Nanobody variants against a Brassicaceae ubiquitin-like domain-containing protein

Target sequence: MQIIVKNMENRNVSLIVRGSTTIENLKAMIEDSEGVPVQMQRLIFSGKQLQDGHTLSHYSIQSGSYIHLVIRLVGGF

Starting nanobody, numbered sequentially along the chain like the target: QVQLVESGGGLVQVGGSLRLSCVVSGSNLNFGAMGWYRQAPGKRREMVADIGFMGRANYAGSVKGRFTISRDNAKKTSYLQMNNVKPEDTGVYYCRLNFFGSYWGQGTQVTVSS

Computed backbone of the complex, before any changes:
């Protein structure tokens, strides 16, 4: 399925994933695609921060879903 | 506003060397891949080299062993070292930053003369 990752400047990238894809694997895919280190990524869907150790299906993420990326600076939250 | 500024283009003799630089301005973040593309007269723009934030480089076959791409993340700068240049290396060289889409520089002319 295809999902859309939107950054803080309202720019998008599409990624091909599965419902079984884990949050940590999604963060790794974003690092490979866009270069943002995994430890700096905060992913948000439907007002919830996505936690490592869960799958996309756990959060009911479906094809065409928008996931928001917030880039955290070290030491700033 | 993100801007990419190329420098270092010019005239170079066949077999010579030239170094191109590209500085990213207008953003404190530049995690994306940086690259160099070129366009010769009457041809499509083609990839020359790119380099990820972690330093992994890729090259077009026509420039492998002659060109080296590098980046300085602290200076938000990419470099293209062009060695043993050939007439077919003549063209406009464009810097690219790929970060949720593409940002492009204005281009710098490289002309290889015999």
């Amino acid at each position: 399925m295809q999902i859309i990752v939107k950054n803080m400047e309202n720019r998008n990238v599409s990624l091909i994933v599965r419902g079984s894809t884990t949050i940590e694997n999604l963060k790794a895919m974003i690092e490979d695609s866009e270069g943002v280190p995994v430890q700096m990524q905060r992913l948000i869907f439907s007002g919830k921060q996505l936690q490592d150790g869960h799958t996309l299906s756990h959060y009911s993420i479906q094809s065409g879903s928008y996931i928001h990326l917030v880039i955290r600076l070290v030491g700033g939250f | 506003q993100v801007q990419l500024v190329e420098s270092g283009g010019g005239l170079v003799q066949v077999g010579g060397s030239l170094r191109l630089s590209c500085v990213v301005s207008g953003s404190n973040l530049n995690f994306g891949a940086m690259g160099w593309y070129r366009q010769a007269p009457g041809k499509r723009r083609e990839m020359v080299a790119d380099i990820g934030f972690m330093g992994r480089a890729n090259y077009a076959g026509s420039v492998k062993g002659r060109f080296t791409i590098s980046r300085d993340n602290a200076k938000k700068t990419s470099y293209l070292q062009m060695n043993n240049v050939k007439p077919e290396d003549t063209g406009v060289y464009y810097c690219r930053l790929n970060f949720f889409g593409s940002y492009w520089g204005q281009g710098t002319q490289v002309t290889v003369s015999s």

All structures and binding effects below were predicted from computer models of the interface, and none was measured.

The first variant, F31I + G32D + F53K, was predicted to weaken binding greatly relative to the starting nanobody, which stayed the reference for comparison. In CDR1, F31 had rested on target G35, V36, P37 and M40, while binder G32 and F53 only grazed target E34 and G35. The variant could not be placed reliably. An aspartate beside target E34 may have been repelled, but the swaps were not separated.

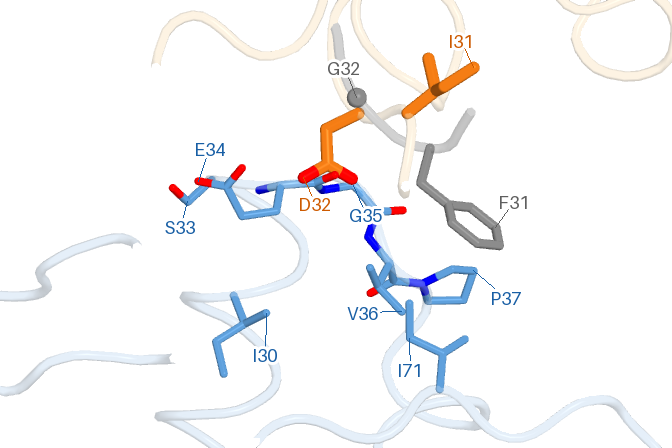
F31I + G32D laid onto the reference pose near target E34, G35, V36 and P37, with old side chains gray, new ones orange and target residues blue. Only one of the repeated predictions is pictured each time, with dashes for its possible hydrogen bonds; the description keeps to bonds found in a majority of the models.

With A33T + F100W, predicted binding was reduced, and the reference stood. Binder A33 had no consistent contact, whereas F100 in CDR3 lay against target V5, N7, R11, N12, V13, E34 and L69 and made backbone hydrogen bonds to R11 and E34. No dependable pose emerged to show which swap was responsible.

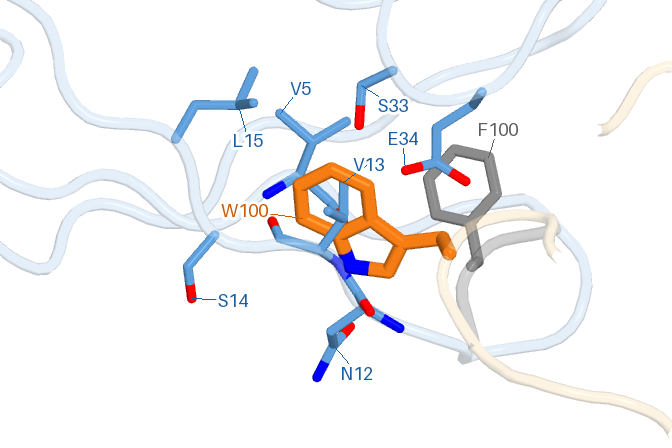
F100W laid onto the reference pose near target V5, N12, V13 and E34.

F31N + F53Q + G101E made the modelled interface deteriorate sharply and was dropped. Its binding position was uncertain. Asparagine put a small polar group where F31 had covered the nonpolar target residues V36, P37 and M40, a plausible cost. Binder F53 and G101 had only brushed target G35 and R11.

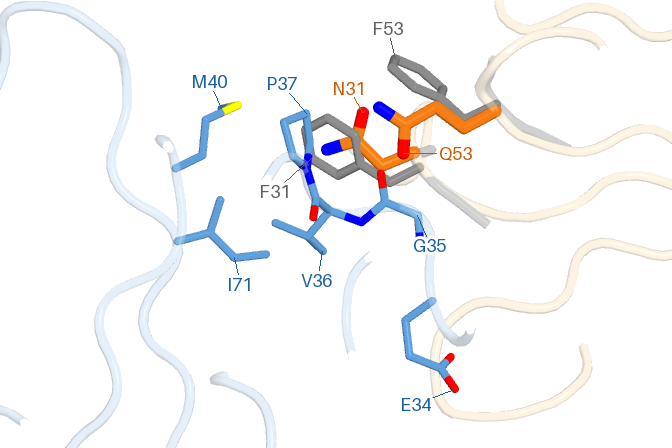
F31N + F53Q laid onto the reference pose near target G35, V36, P37 and M40.

For G52K + N98L + F100W, predicted affinity was higher, and this variant became the reference. K52 in CDR2 reached target E31, which the glycine had not. L98 settled against target E34 and G35, where asparagine had just skimmed E34. W100 kept most of the phenylalanine's neighbors, added target K6 and V36, and hydrogen-bonded to N7 and the E34 backbone.

The pose also shifted. Binder R56 gained a salt bridge to target D32, and binder F99 traded target E34 for P37 and M40. Binder F31 left target V36, and Y103 lost its hydrogen bond to target R11. Positive charge near the acidic helix and extra nonpolar contact could both have helped, but no swap could be credited alone.

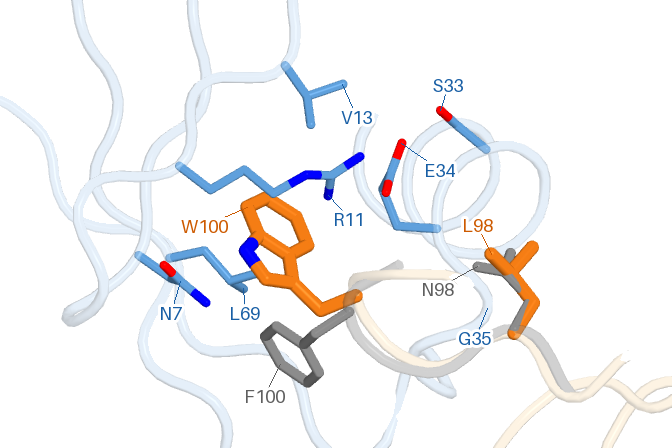
F100W + N98L near target N7, R11, V13, E34 and G35, with the old binder laid onto the new pose.

F53R + R56Y was predicted to weaken binding and was not kept. Binder F53 had leaned on target P37, which arginine scarcely reached. Y56 had no steady contact in place of the R56 salt bridge to target D32, suggesting that the charge was useful where it had been.

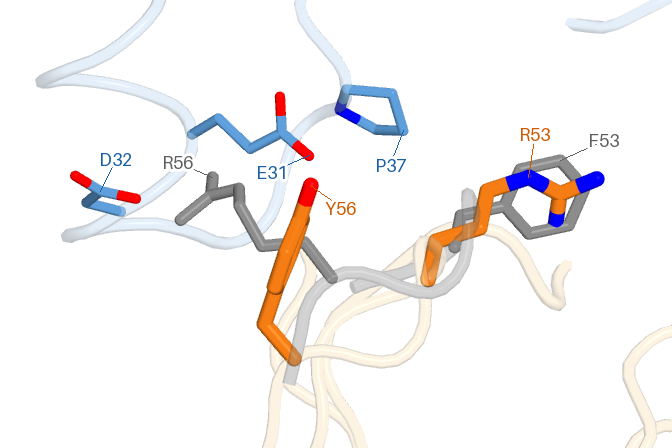
F53R + R56Y beside target E31, D32 and P37.

The single swap L98H gave much lower predicted affinity, so leucine stayed. Histidine still touched target E34 but lost G35, and a new backbone hydrogen bond from binder W100 to target R11 did not compensate. A flat, polar ring probably fitted the end of the target helix less well than leucine's nonpolar branches.

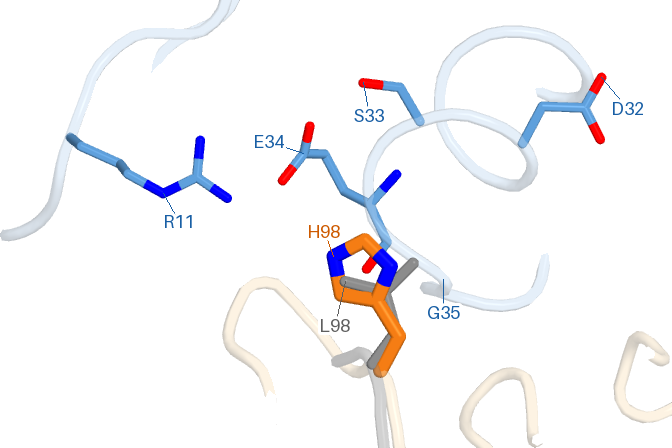
L98H next to target S33, E34 and G35.

Predicted binding was greatly reduced by N28W + W100V, and the reference was retained. Binder N28 had no regular contact, and the variant had no trustworthy pose. Valine was probably too short to cover the tryptophan's site, which stretched from target V5 and V13 to V36 and L69, although the bulky W28 may also have interfered.

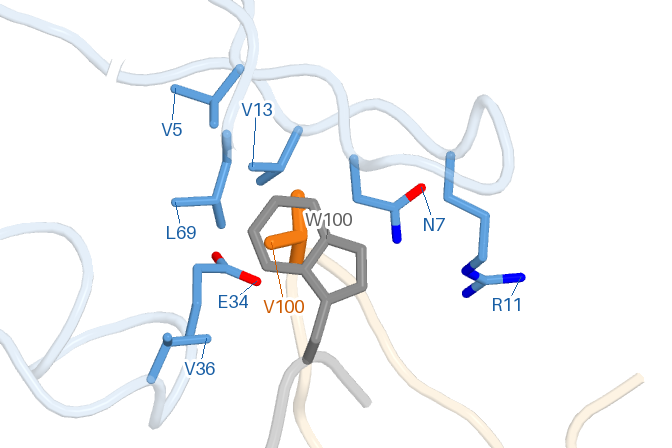
W100V among target V5, N7, R11, V13, V36 and L69.

W100L left predicted binding essentially unchanged, and W100 was carried forward. Leucine touched target N7, V36 and I71, giving up the wider coverage and the hydrogen bond to N7, but it kept the backbone bond to E34 and made one to R11. Binder R56 gained a salt bridge to target E31, while binder F99 left target P37. An aromatic ring was apparently not essential at position 100.

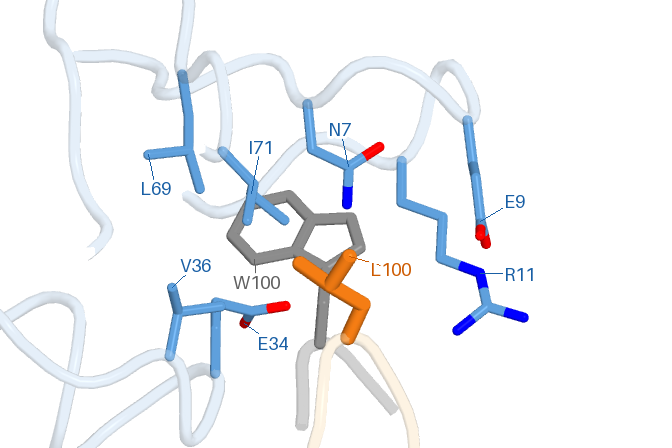
W100L among target N7, R11, E34, V36 and I71.

The modelled interface improved with F31I + A33T, which became the reference. F31 had by then been lying on target P37, M40 and V74, and isoleucine kept only M40. T33 lightly touched target E31 as well as the G35 that alanine had grazed. Binder M54 picked up target Q39, but F99 lost target M40 and W100 its hydrogen bond to target N7. These contacts did not explain the gain. Both swaps had appeared in rejected variants, so their effect seemed to depend on the surrounding residues.

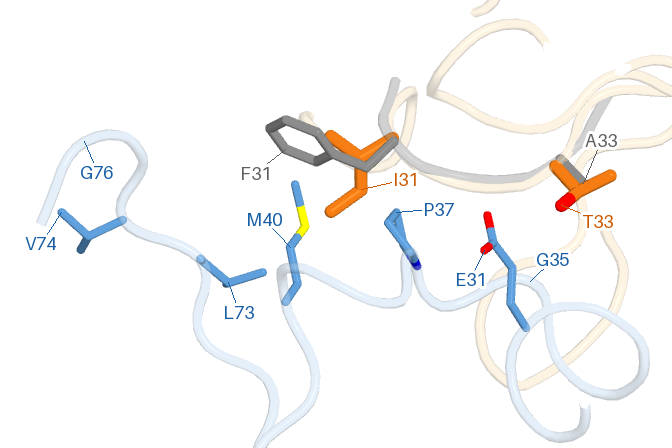
F31I + A33T near target E31, G35, P37, M40 and V74.

T33Y + K52D was predicted to weaken binding severely and was discarded. In the reference, K52 lay against target E31 and formed a salt bridge with target D32, so aspartate would have faced like charges. Tyrosine may also have been too large for the space by target G35. Without a reliable pose, both explanations remained inferences.

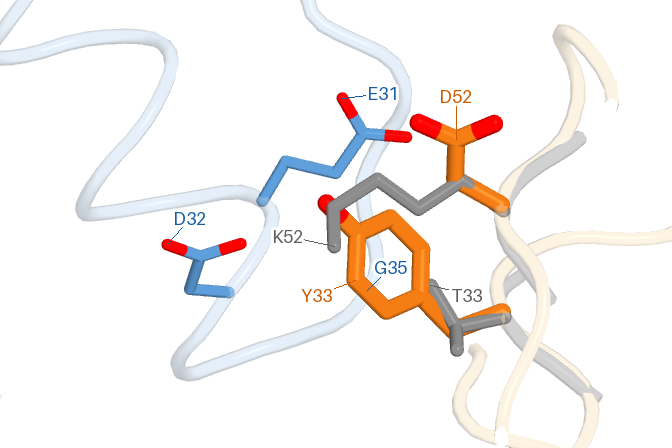
T33Y + K52D laid onto the reference pose by target E31, D32 and G35.

F99Y raised predicted affinity and was adopted into the reference. Phenylalanine had contacted target V36, P37 and I71, while tyrosine kept only V36, and neighboring binder W100 gained target N12. The benefit belonged to this swap, but its cause was unclear, since no hydrogen bond from the added hydroxyl to the target appeared.

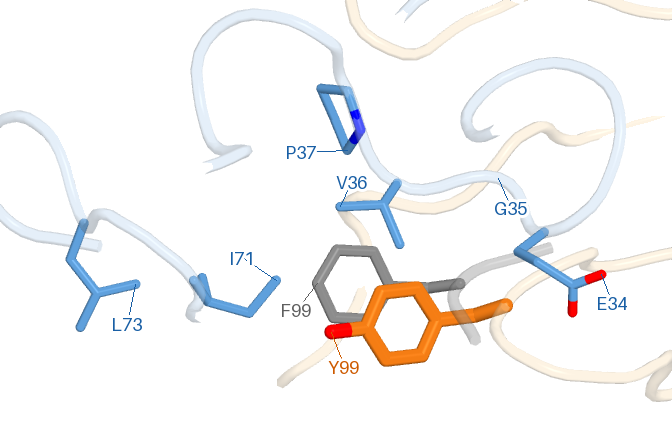
F99Y beside target V36, P37 and I71.

With I31F + F53P, the modelled interface deteriorated markedly, and the reference held. Binder I31 and F53 had each touched target P37 and M40. Afterwards F31 reached only M40 and P53 only P37, and binder K52 no longer rested on target E31. Proline may have constrained the CDR2 backbone and displaced the adjacent lysine, though its effect was not isolated.

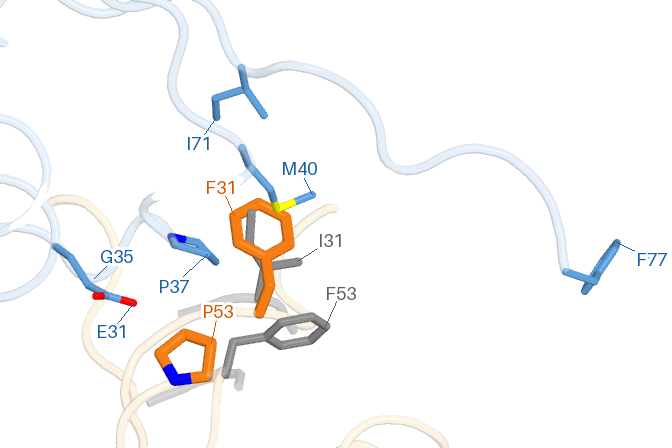
I31F + F53P near target E31, P37 and M40.

Predicted affinity was lower for F53W + W100F, so neither swap was kept. W53 touched the same target residues as before, P37 and M40. F100 retained the backbone bond to target E34 and gained I71, but lost R11, N12 and V13 along with the backbone bond to R11. Withdrawal from that strand may have mattered, although leucine had given up V13 without penalty, and the larger ring at 53 could have contributed.

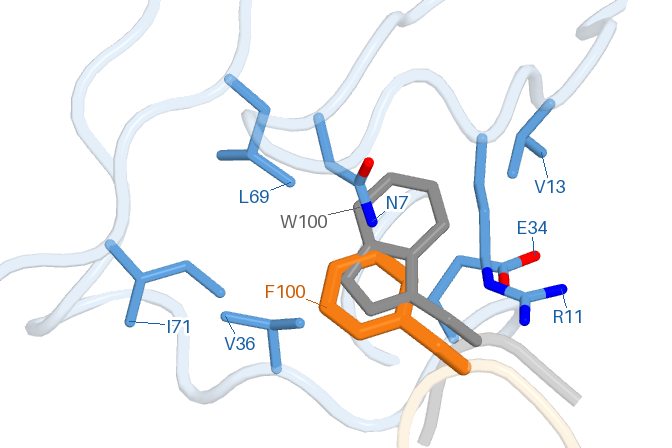
W100F among target N7, R11, V13, E34, V36 and I71.

L98G + W100I greatly reduced predicted binding and was set aside. The models did not settle on a pose. Glycine removed the side chain that had covered target S33, E34 and G35, while isoleucine, branched close to the backbone like valine, may have sat poorly in the tryptophan's site.

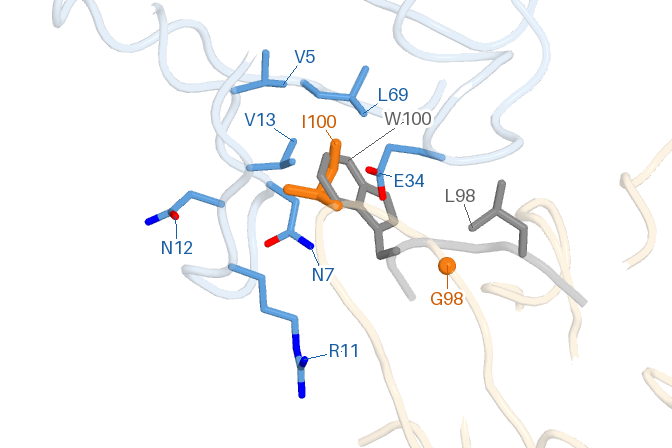
L98G + W100I near target N7, R11, V13, E34 and L69.

L98F + Y99Q was predicted to bind far more weakly, leaving the reference in place. Again the pose was unresolved. Phenylalanine may have crowded target S33, E34 and G35, and glutamine replaced the ring resting on target V36 with a flexible polar chain.

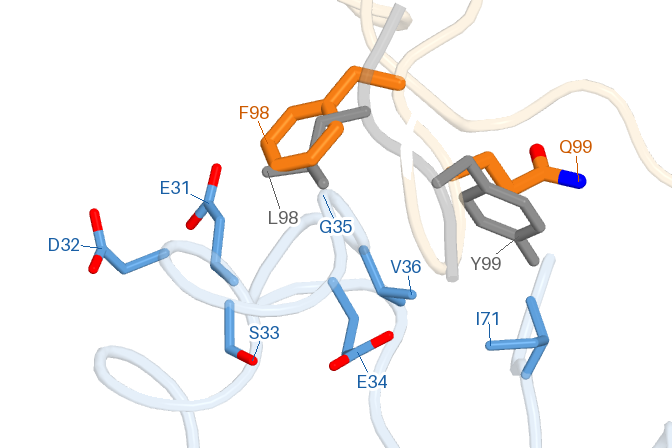
L98F + Y99Q near target S33, E34, G35 and V36.

For F53Y + L98S, predicted binding fell steeply, and the variant was rejected. Y53 preserved the contacts with target P37 and M40, whereas S98 lost target S33 and G35 and only brushed E34. Together with the histidine result, this pointed to the loss of leucine as the likelier cause.

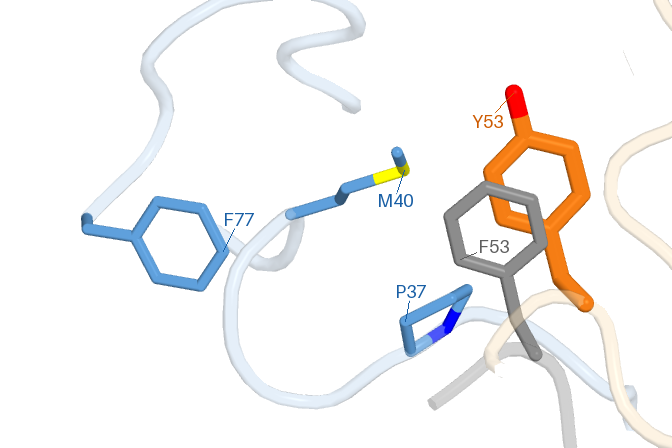
F53Y beside target P37, M40 and F77.

N28I + F53G was predicted to strengthen binding and became the reference. Binder position 28 had no lasting contact before or after, and G53 gave up the ring's packing on target P37 and M40, only grazing P37 and F77. However, binder I31 gained target I71 and F77, and binder T33 formed a backbone-to-backbone hydrogen bond with target G35. Removing the ring may have let CDR1 settle closer, though an indirect effect of I28 could not be excluded.

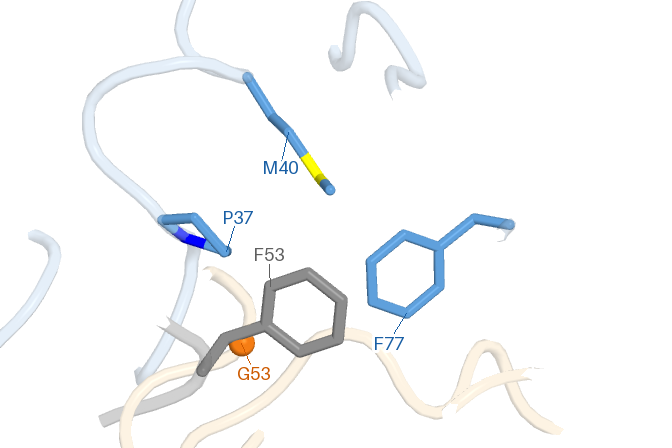
F53G beside target P37, M40 and F77.

That variant was the best overall, with a confidently modelled interface and much higher predicted affinity than the start. It carried N28I + F31I + A33T + G52K + F53G + N98L + F99Y + F100W.

Final nanobody: QVQLVESGGGLVQVGGSLRLSCVVSGSILNIGTMGWYRQAPGKRREMVADIKGMGRANYAGSVKGRFTISRDNAKKTSYLQMNNVKPEDTGVYYCRLLYWGSYWGQGTQVTVSS

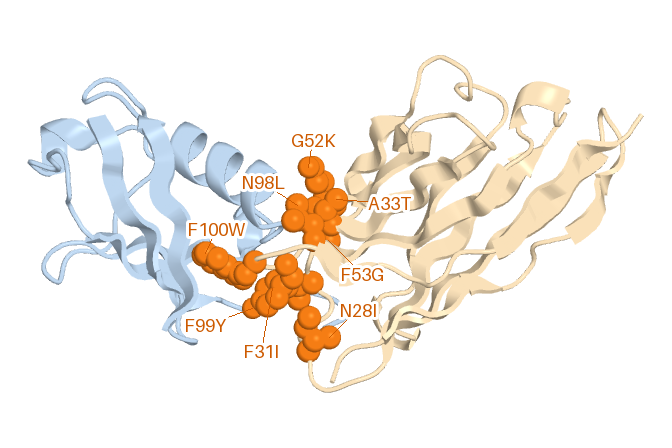
The whole final complex, with the target pale blue, the binder pale orange and side chains that differ from the start as orange spheres.

The predictions favored a binder gripping the end of the target helix and the following loop, from E31 to P37, with CDR3 extending onto the neighboring strands. Binder position 98 called for a medium nonpolar side chain, leucine, against target S33, E34 and G35. Tyrosine was preferred to phenylalanine at 99, over target V36. Position 100 suited a sizeable hydrophobic residue near target N7 and V36, with backbone hydrogen bonds to R11 and E34. Tryptophan was kept there, and leucine did about as well.

Outside CDR3, the favored design set positive K52 and R56 against target D32 and E31, with a small T33 beside target G35. Nonpolar I31 covered target P37, M40, I71 and F77, and binder M54 lay on target P37, Q39 and V74. Position 53 needed no side chain in this design.

The predictions argued most directly against histidine at 98. On weaker evidence from combined swaps, they also disfavored glycine, serine or phenylalanine at 98, glutamine at 99, valine or isoleucine at 100, proline at 53, and acidic residues facing the target's acidic helix.